# Designing a minibinder against an Rrf2 family regulator

A phenylalanine sits on a loop near the C-terminus of our target, an Rrf2 family transcriptional regulator from Spirochaetota. The binding site runs from this loop across neighbouring helices to the target's N-terminus.

The target's sequence: MRITTKGRYALKAILFLAKYHDGSPISIKEISSAEHISPEFLEQLFFKLKKAQIISSVRGPGGGFSLSKDLNTISVKDVFDAVGEGLDLTPCTSCDDDTPACVNQEECLSYDVWKAAADQIQGFFGTLSLKNILDGNVRNFFDPEKELN

The starting binder, a helical protein of 80 residues: GSPSDEAIREIFEEFLEELADEGFDGIIEEAEQGDSLEAQLRWLSRQLGEILRNMEDIDLDTFFVLVAFYEFLKAVLKNQ

Predicted starting complex, target first:
């Protein structure tokens, strides 16, 4: 059960962009150097984020990317959904499309556990905004009294 | 244990490896002293919640490992 490289890098890239959103568009090259993500991979991620209207682009010299929305309106789940595989739980690894490998009852039972956990994790990330992360304002999401209520 | 417990333990151990890679070996050693899988899960859930509540500077890689594991433990404990 893992947050994918695609989801992790999309968040790293967009949070880097958010730190400088007050000024100028930021180039793929700048983000690639800062976050150690290949330019080609960032181009794929940013194409999807642009299609989801989370970011916009500026062509030409001094061009790049900037945020299209207020940080408090973009959840972590929104970023994951935009890139398509931001949070992906591997089903039973013995079960692929071309083989009837899922004859092991234990492997099939673990799929239901994986799915329940994925739904829980996705639900949480739907409540967590990019502004919460940048401001470091996440304490209330783990408050035992709030969970009991 | 039961087949469900074996599946939970395999996933739990996979998360423990990820947590150790983030430098939380001491918490793992304490959790392994629990009398049962459920006791280990409950203790670790409480510790992860405390870490997350007291996190002042969010390191993205560490944060997502902790959150994913915390939410997994909550999901599993809800179904126990």
């Amino acid at each position: 059960m893992r947050i994918t490289t695609k989801g992790r890098y999309a968040l790293k890239a967009i949070l880097f962009l958010a730190k400088y959103h007050d000024g100028s568009p930021i180039s793929i090259k700048e983000i690639s150097s800062a976050e150690h993500i290949s330019p080609e991979f960032l181009e794929q991620l940013f194409f999807k984020l642009k299609k989801a209207q989370i970011i916009s682009s500026v062509r030409g010299p001094g061009g790049g990317f900037s945020l299209s929305k207020d940080l408090n309106t973009i959840s972590v789940k929104d970023v994951f959904d935009a890139v398509g595989e931001g949070l992906d739980l591997t089903p039973c690894t013995s079960c692929d499309d071309d083989t009837p490998a899922c004859v092991n009852q234990e492997e099939c039972l673990s799929y239901d556990v994986w799915k329940a956990a994925a739904d829980q994790i996705q639900g949480f990330f739907g409540t967590l905004s990019l502004k919460n992360i940048l401001d470091g304002n996440v304490r209330n999401f783990f408050d035992p009294e709030k969970e009991l209520n | 244990g039961s087949p469900s417990d074996e599946a939970i333990r395999e996933i739990f151990e996979e998360f423990l490896e990820e947590l150790a890679d983030e430098g939380f070996d001491g918490i793992i050693e304490e959790a392994e002293q629990g009398d049962s899988l459920e006791a280990q899960l409950r203790w670790l859930s409480r510790q992860l919640g405390e870490i997350l509540r007291n996190m002042e500077d969010i390191d993205l890689d560490t944060f997502f490992v902790l959150v994913a594991f915390y939410e997994f433990l909550k999901a599993v404990l809800k179904n126990q």

Every structure and outcome here is computed, not measured, with designs judged at their predicted interface. Each design adds a mutation to the baseline, meaning the best binder so far, and is compared with it.

## 1. Position 14

After p.Glu14Asp, does predicted binding go down? No, it stays level. On the binder's first helix, Glu14 only grazes the target's Met1 and Trp114, and the shorter aspartate has no lasting contact. There seems little to lose, and the baseline stands.

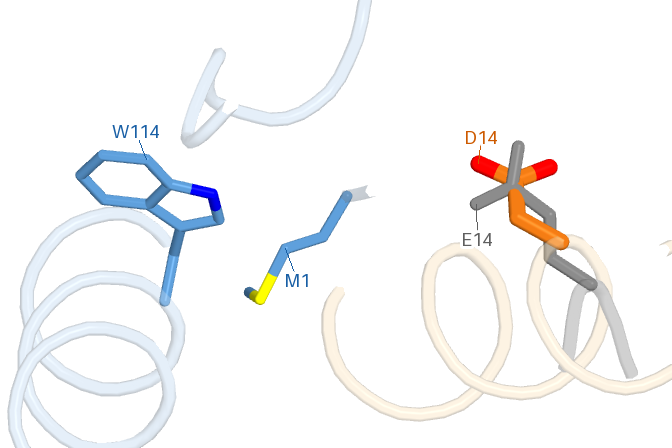
The p.Glu14Asp mutation near the target's Met1 and Trp114, with the old side chain gray, the new one orange and target residues blue. In every panel, a dashed line is a polar contact in that particular model; the description keeps to bonds found in a majority of the models.

## 2. Position 64

Does p.Phe64Asn help or harm predicted binding? It harms it. From the binder's fourth helix, Phe64 nestles among the target's Ile3, Leu11, Val76 and Phe125. Asparagine keeps only Ile3. A small polar amide probably leaves this greasy pocket underfilled, so phenylalanine stays.

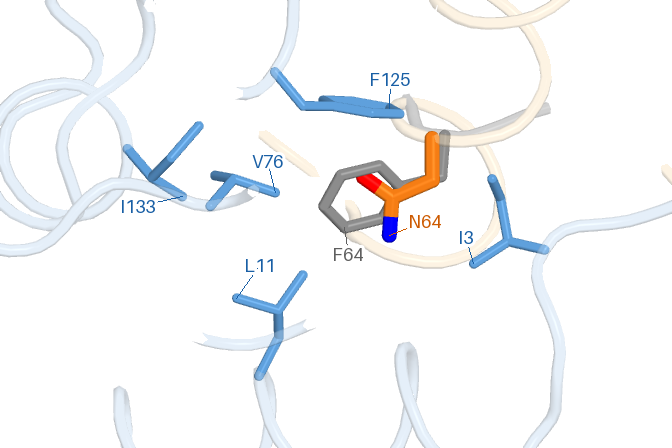
The p.Phe64Asn mutation among the target's Ile3, Leu11, Val76 and Phe125.

## 3. Position 6

Would the predictions prefer p.Glu6Asn to the baseline? No, neither comes out ahead. At this spot on the binder's first helix, neither glutamate nor asparagine holds on to the target, which may be why removing the charge goes unnoticed.

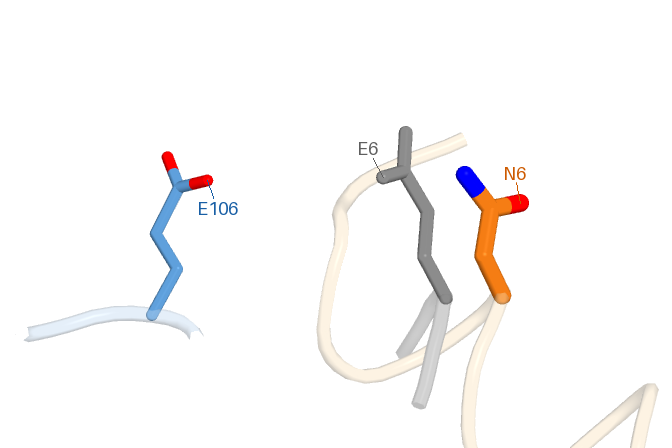
The p.Glu6Asn mutation, shown with the target's Glu106.

## 4. Position 52

Would p.Leu52Tyr strengthen the modelled grip? No, it weakens it greatly. Leu52, on the binder's third helix, rests against the target's loop phenylalanine, Phe142. Tyrosine meets the target's Gly136 and Val138 instead, and the binder changes position, its Arg53 losing its packing against the target's Phe142 and Pro144. Contacts gained elsewhere apparently cannot make up for this, and leucine stays.

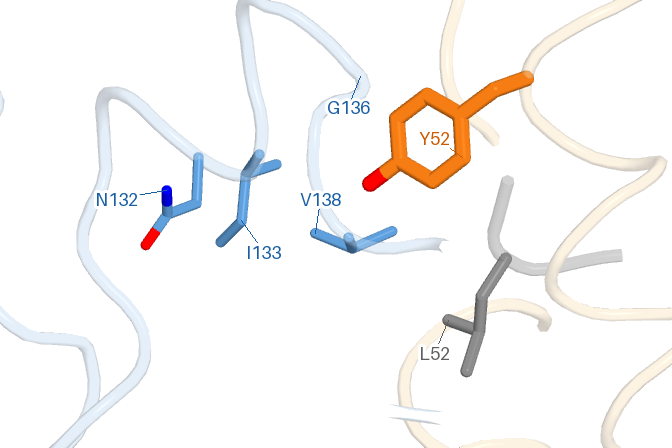
The p.Leu52Tyr mutation near the target's Gly136 and Val138, with the old binder overlaid on the new pose.

## 5. Position 53

Could p.Arg53Asp cost the binder some predicted grip? Yes, the grip loosens. The binder's Arg53 lies along the target's Phe142 and Pro144 and hydrogen-bonds to the Phe142 backbone. Aspartate trades all this for a backbone hydrogen bond with the target's Arg139. Arginine, whose long chain probably matters as much as its polar tip, is retained.

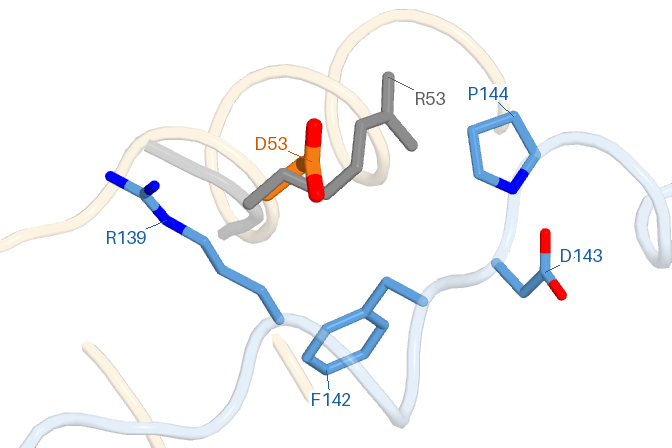
The p.Arg53Asp mutation beside the target's Arg139, Phe142 and Pro144.

## 6. Position 18

Does predicted binding fall after p.Glu18Met? No, it holds steady, and the baseline stands. Glu18, on the binder's first helix, forms a salt bridge with the target's Arg2, whereas methionine merely brushes the target's Met1. The bridge may be worth little, or a new backbone hydrogen bond between binder Arg53 and target Arg139 may offset its loss.

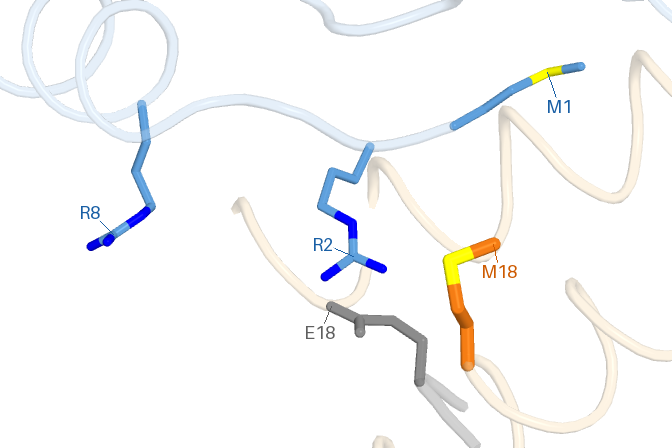
The p.Glu18Met mutation near the target's Met1 and Arg2.

## 7. Position 72

Is p.Phe72Tyr expected to help binding or harm it? To harm it, so phenylalanine stays. Either ring on the binder's fourth helix touches the target's Ala117. Binder Ile11 loses touch with target Val113, but that also happens with the harmless p.Glu14Asp. The contacts offer no clear explanation, though the added hydroxyl may be awkward to bury.

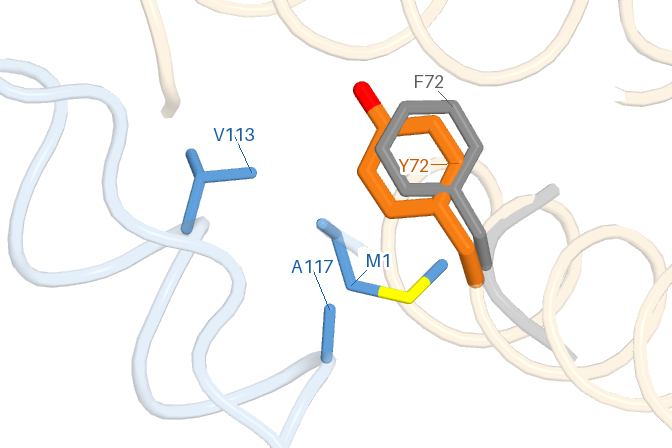
The p.Phe72Tyr mutation near the target's Met1, Val113 and Ala117.

## 8. Position 52

Would p.Leu52Val be favored for engaging the target? No, the baseline is predicted to bind better. Like tyrosine, valine leaves the target's Phe142 for Gly136 and Val138. The binder moves, and its Arg53 again loses its packing against the loop. Being hydrophobic is apparently not enough here.

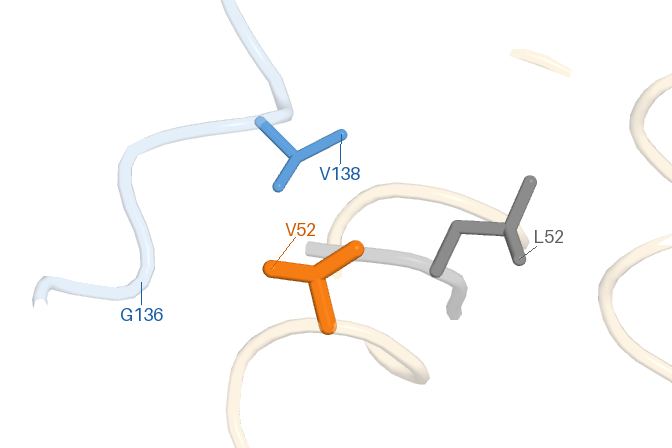
The p.Leu52Val mutation near the target's Gly136 and Val138, with the old binder overlaid on the new pose.

## 9. Position 52

Would p.Leu52Ser tighten the computed grip? No, it weakens it, and leucine remains. Serine touches only the target's Val138, and as the binder resettles, its Arg53 and Phe63 no longer press against the target's Phe142. Larger, smaller and polar replacements all displace the binder, suggesting that leucine's particular shape keeps it seated.

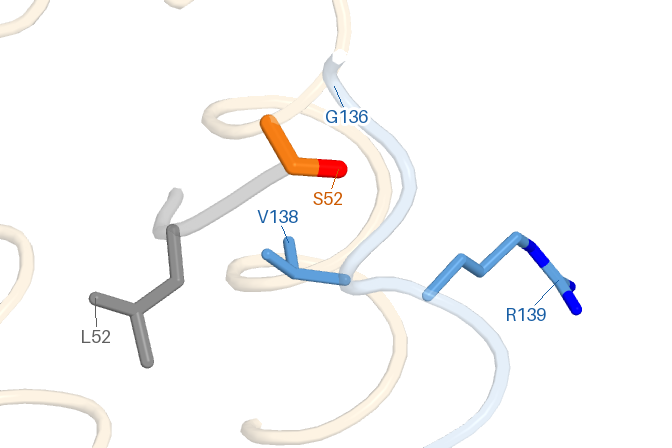
The p.Leu52Ser mutation near the target's Val138, with the old binder overlaid on the new pose.

## 10. Position 60

Could p.Leu60Tyr loosen the modelled hold on the target? Yes, it does, and the mutation is dropped. Leu60, early in the binder's fourth helix, sits against the target's Lys12 and Leu15. Tyrosine keeps Leu15 but exchanges Lys12 for Ile133. The long, flat ring probably fits this surface less well than a compact aliphatic chain.

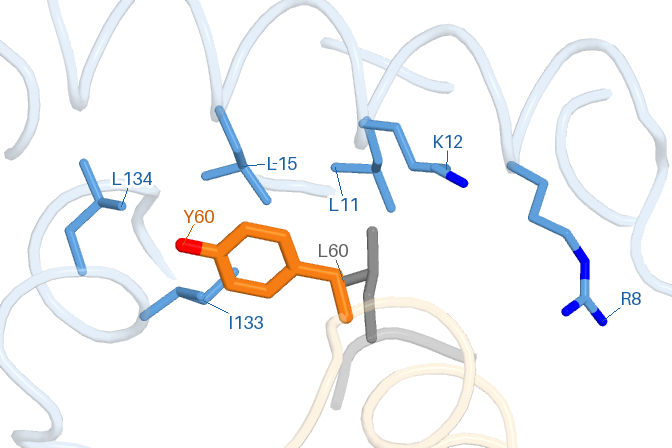
The p.Leu60Tyr mutation among the target's Lys12, Leu15 and Ile133.

## 11. Position 6

With p.Glu6Arg, does predicted binding drop? No, it is about the same, and the baseline stands. Arginine finds no lasting partner on the target either. Negative, neutral and positive side chains all fare alike, as expected of a binder position outside the interface.

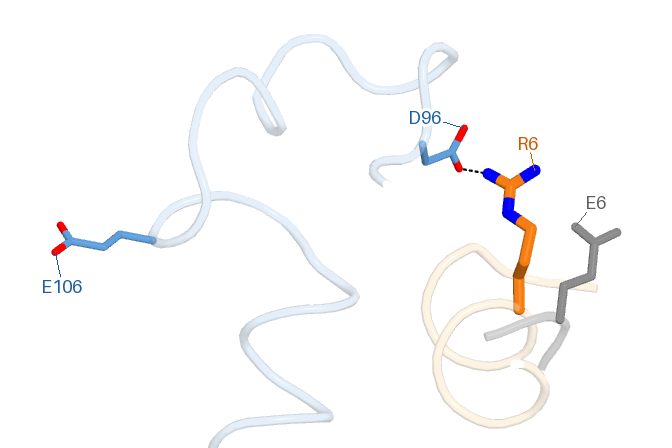
The p.Glu6Arg mutation, shown with the target's Asp96 and Glu106.

## 12. Position 3

Does p.Pro3Tyr help or harm binding in the model? It helps greatly, and this design becomes the baseline. Pro3, in the binder's N-terminal loop, has no consistent hold on the target, while tyrosine lies against the target's Asp112 and Val113. Nearby, the binder's Ala7 and Glu10 gain hydrogen bonds with the target's Ser110. The broad ring likely covers unused surface and steadies the start of the first helix.

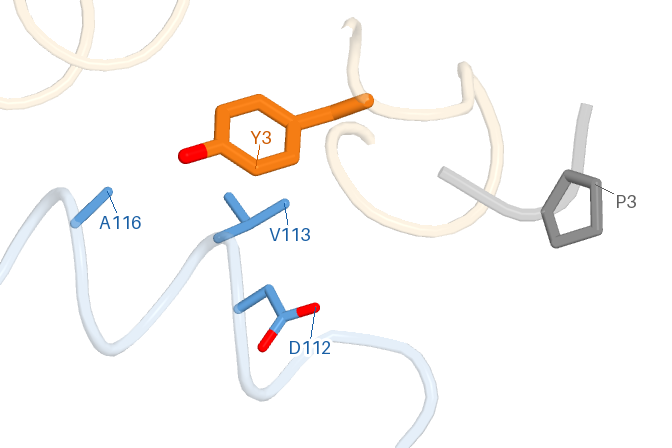
The p.Pro3Tyr mutation by the target's Asp112, Val113 and Ala116, with the old binder overlaid on the new pose.

## 13. Position 64

Would p.Phe64Leu be preferred over this baseline? Yes, it is predicted to bind better, and it carries forward alongside binder Tyr3. Leucine keeps the target's Ile3, Leu11 and Phe125, gives up Val76 and Phe80, and adds Arg8. Binder Leu60 now reaches target Leu11, and binder Glu14 hydrogen-bonds to the target's Met1 backbone. Unlike asparagine, leucine keeps the pocket hydrophobic, and it may let its neighbours settle closer than phenylalanine does.

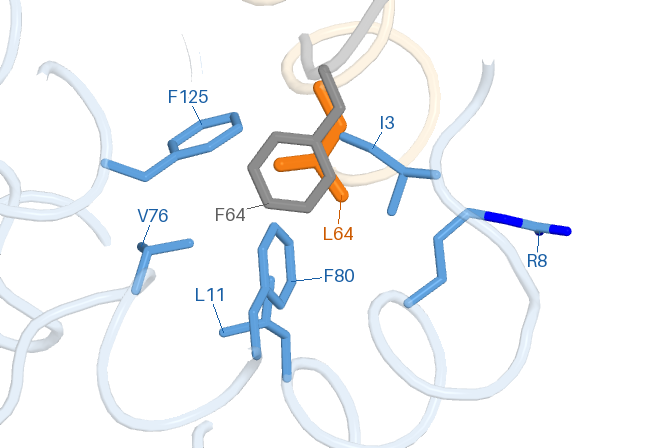
The p.Phe64Leu mutation among the target's Ile3, Arg8, Leu11 and Phe125.

## 14. Position 49

Would p.Gly49Gln strengthen the predicted grip? No, it stays roughly where it was, so glycine remains. Gly49, on the binder's third helix, only skims the target's Phe142 and Glu147. Glutamine leans on Phe142 and hydrogen-bonds to the target backbone there and at Asp143. However, binder Arg53 now lies close to target Arg139, and their like charges may cancel the gain.

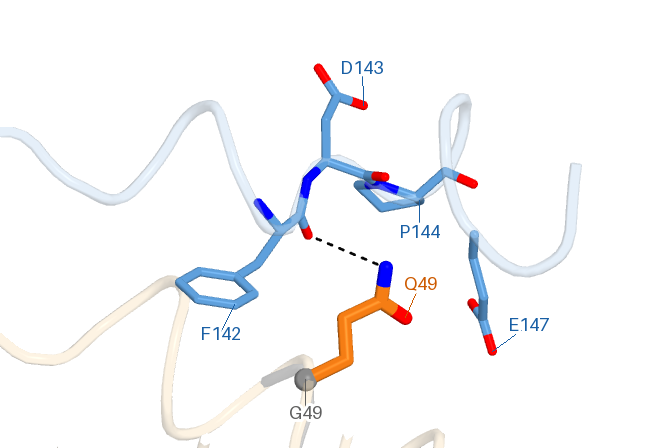
The p.Gly49Gln mutation beside the target's Phe142 and Asp143.

## 15. Position 75

Could p.Ala75Leu cost some of the computed grip? No, it stays much as before, and the mutation is not kept. Late in the binder's fourth helix, Ala75 touches the target's Gln120, and leucine adds Ala116 and Ala117. Meanwhile, the binder's Tyr3 loses target Asp112, its Glu10 the Ser110 hydrogen bond, and its Glu18 the Arg2 salt bridge. Gains and losses seem to balance.

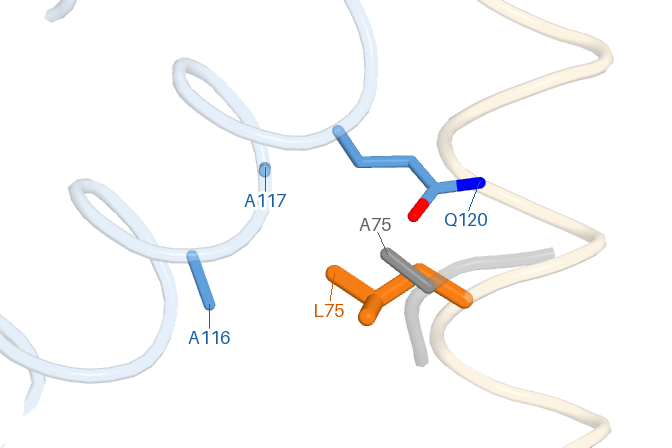
The p.Ala75Leu mutation against the target's Ala116, Ala117 and Gln120.

## 16. Position 65

After p.Val65Gln, does modelled binding go down? Yes, sharply, so valine stays. Val65, on the binder's fourth helix, makes no persistent contact with the target. Glutamine hydrogen-bonds to the target's backbone at Met1 and Ile3, but binder Leu64 loses Ile3. The longer polar chain may disturb the neighbouring pocket, though the contacts hardly explain so large a drop.

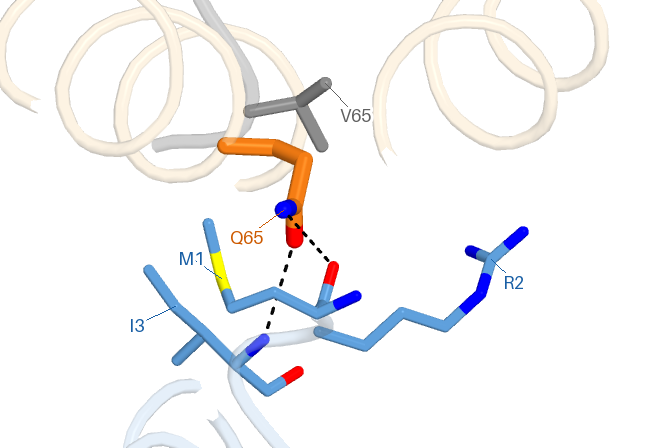
The p.Val65Gln mutation beside the target's Met1, Arg2 and Ile3.

## 17. Position 14

On the current baseline, is p.Glu14Asp predicted to help or harm? Neither, really, and glutamate remains. The binder's Glu14 now hydrogen-bonds to the target's Met1 backbone. Aspartate keeps that bond and adds a salt bridge with the target's Arg2. Perhaps water competes so well for these charges that pairing them gains little.

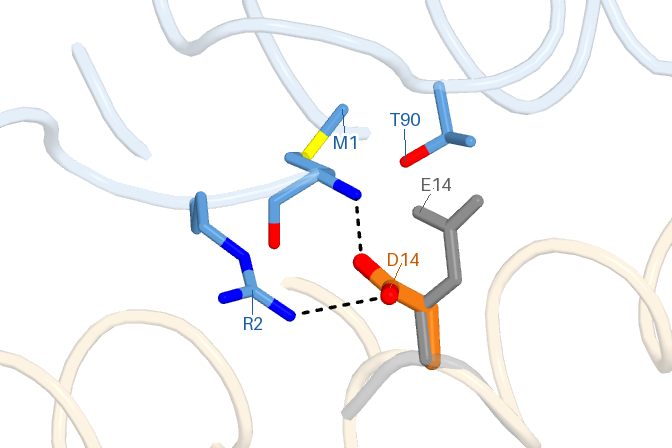
The p.Glu14Asp mutation beside the target's Met1 and Arg2.

## 18. Position 11

Would the model favor p.Ile11Val over the baseline? No, neither is predicted to bind better, so isoleucine stays. Both side chains reach from the binder's first helix to the target's Val113 and Trp114. Valine is a carbon smaller but similarly branched and hydrophobic, which appears sufficient.

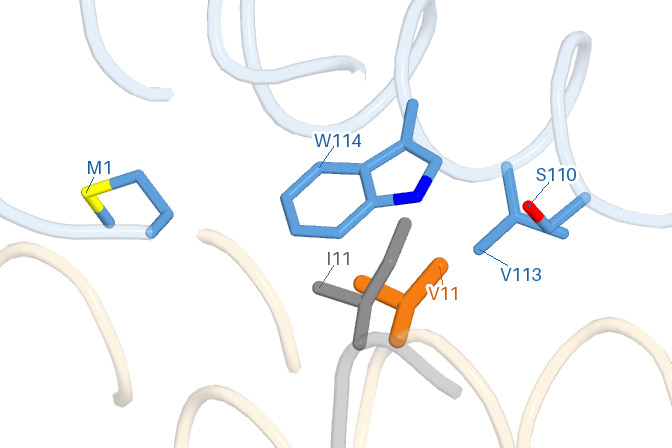
The p.Ile11Val mutation against the target's Val113 and Trp114.

## 19. Position 63

Would p.Phe63Ile strengthen the computed hold? No, it remains about level, and the baseline stands. Phe63, on the binder's fourth helix, contacts the target's Leu128, Val138 and Phe142, while isoleucine just grazes Val138. The binder's Met55 moves against the target's Val138 and Arg139, possibly making up for the missing ring.

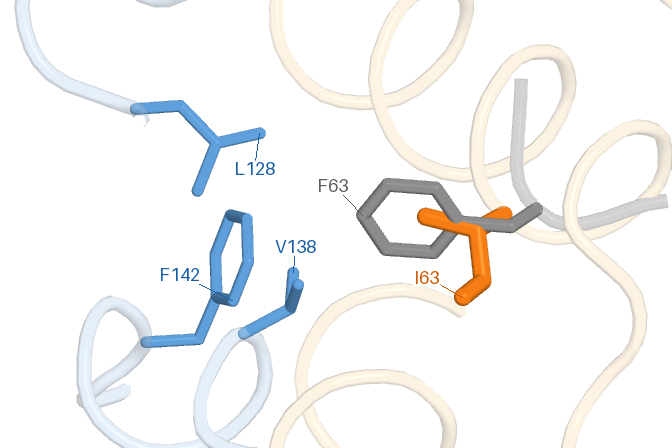
The p.Phe63Ile mutation near the target's Leu128, Val138 and Phe142.

## The resulting binder

The best design is number 13, carrying p.Pro3Tyr+p.Phe64Leu. It is predicted to bind far better than the starting binder, and its interface is modelled with confidence.

Its sequence: GSYSDEAIREIFEEFLEELADEGFDGIIEEAEQGDSLEAQLRWLSRQLGEILRNMEDIDLDTFLVLVAFYEFLKAVLKNQ

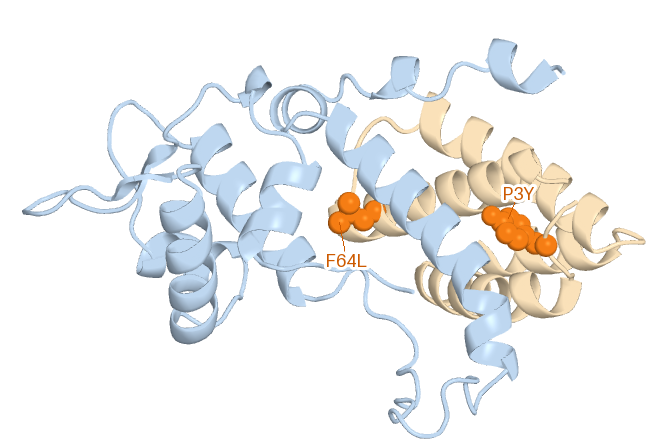
The whole final complex, with the target pale blue, the binder pale orange and the side chains that differ from the start as orange spheres.

## What this target wants

The predictions favor well-fitted hydrophobic packing at several sites. The binder's Leu52 and Arg53 hold the target's Phe142 loop, calling for leucine's shape and a long side chain that can both pack and hydrogen-bond. Leucines at binder positions 60 and 64 suit the surface around the target's Leu11, Leu15 and Phe125. Tyrosine at binder position 3 extends the interface over the target's Asp112 and Val113, while isoleucine or valine serves at position 11. Phenylalanine is preferred to tyrosine at binder position 72.

The predictions disfavor tyrosine at binder position 52 and glutamine at 65 most strongly, along with valine or serine at 52, aspartate at 53, tyrosine at 60 and asparagine at 64. Binder positions 6, 14, 18, 49, 63 and 75 tolerate the substitutions tried. Extra hydrogen bonds or salt bridges alone are no assurance of stronger predicted binding, especially when existing packing is lost.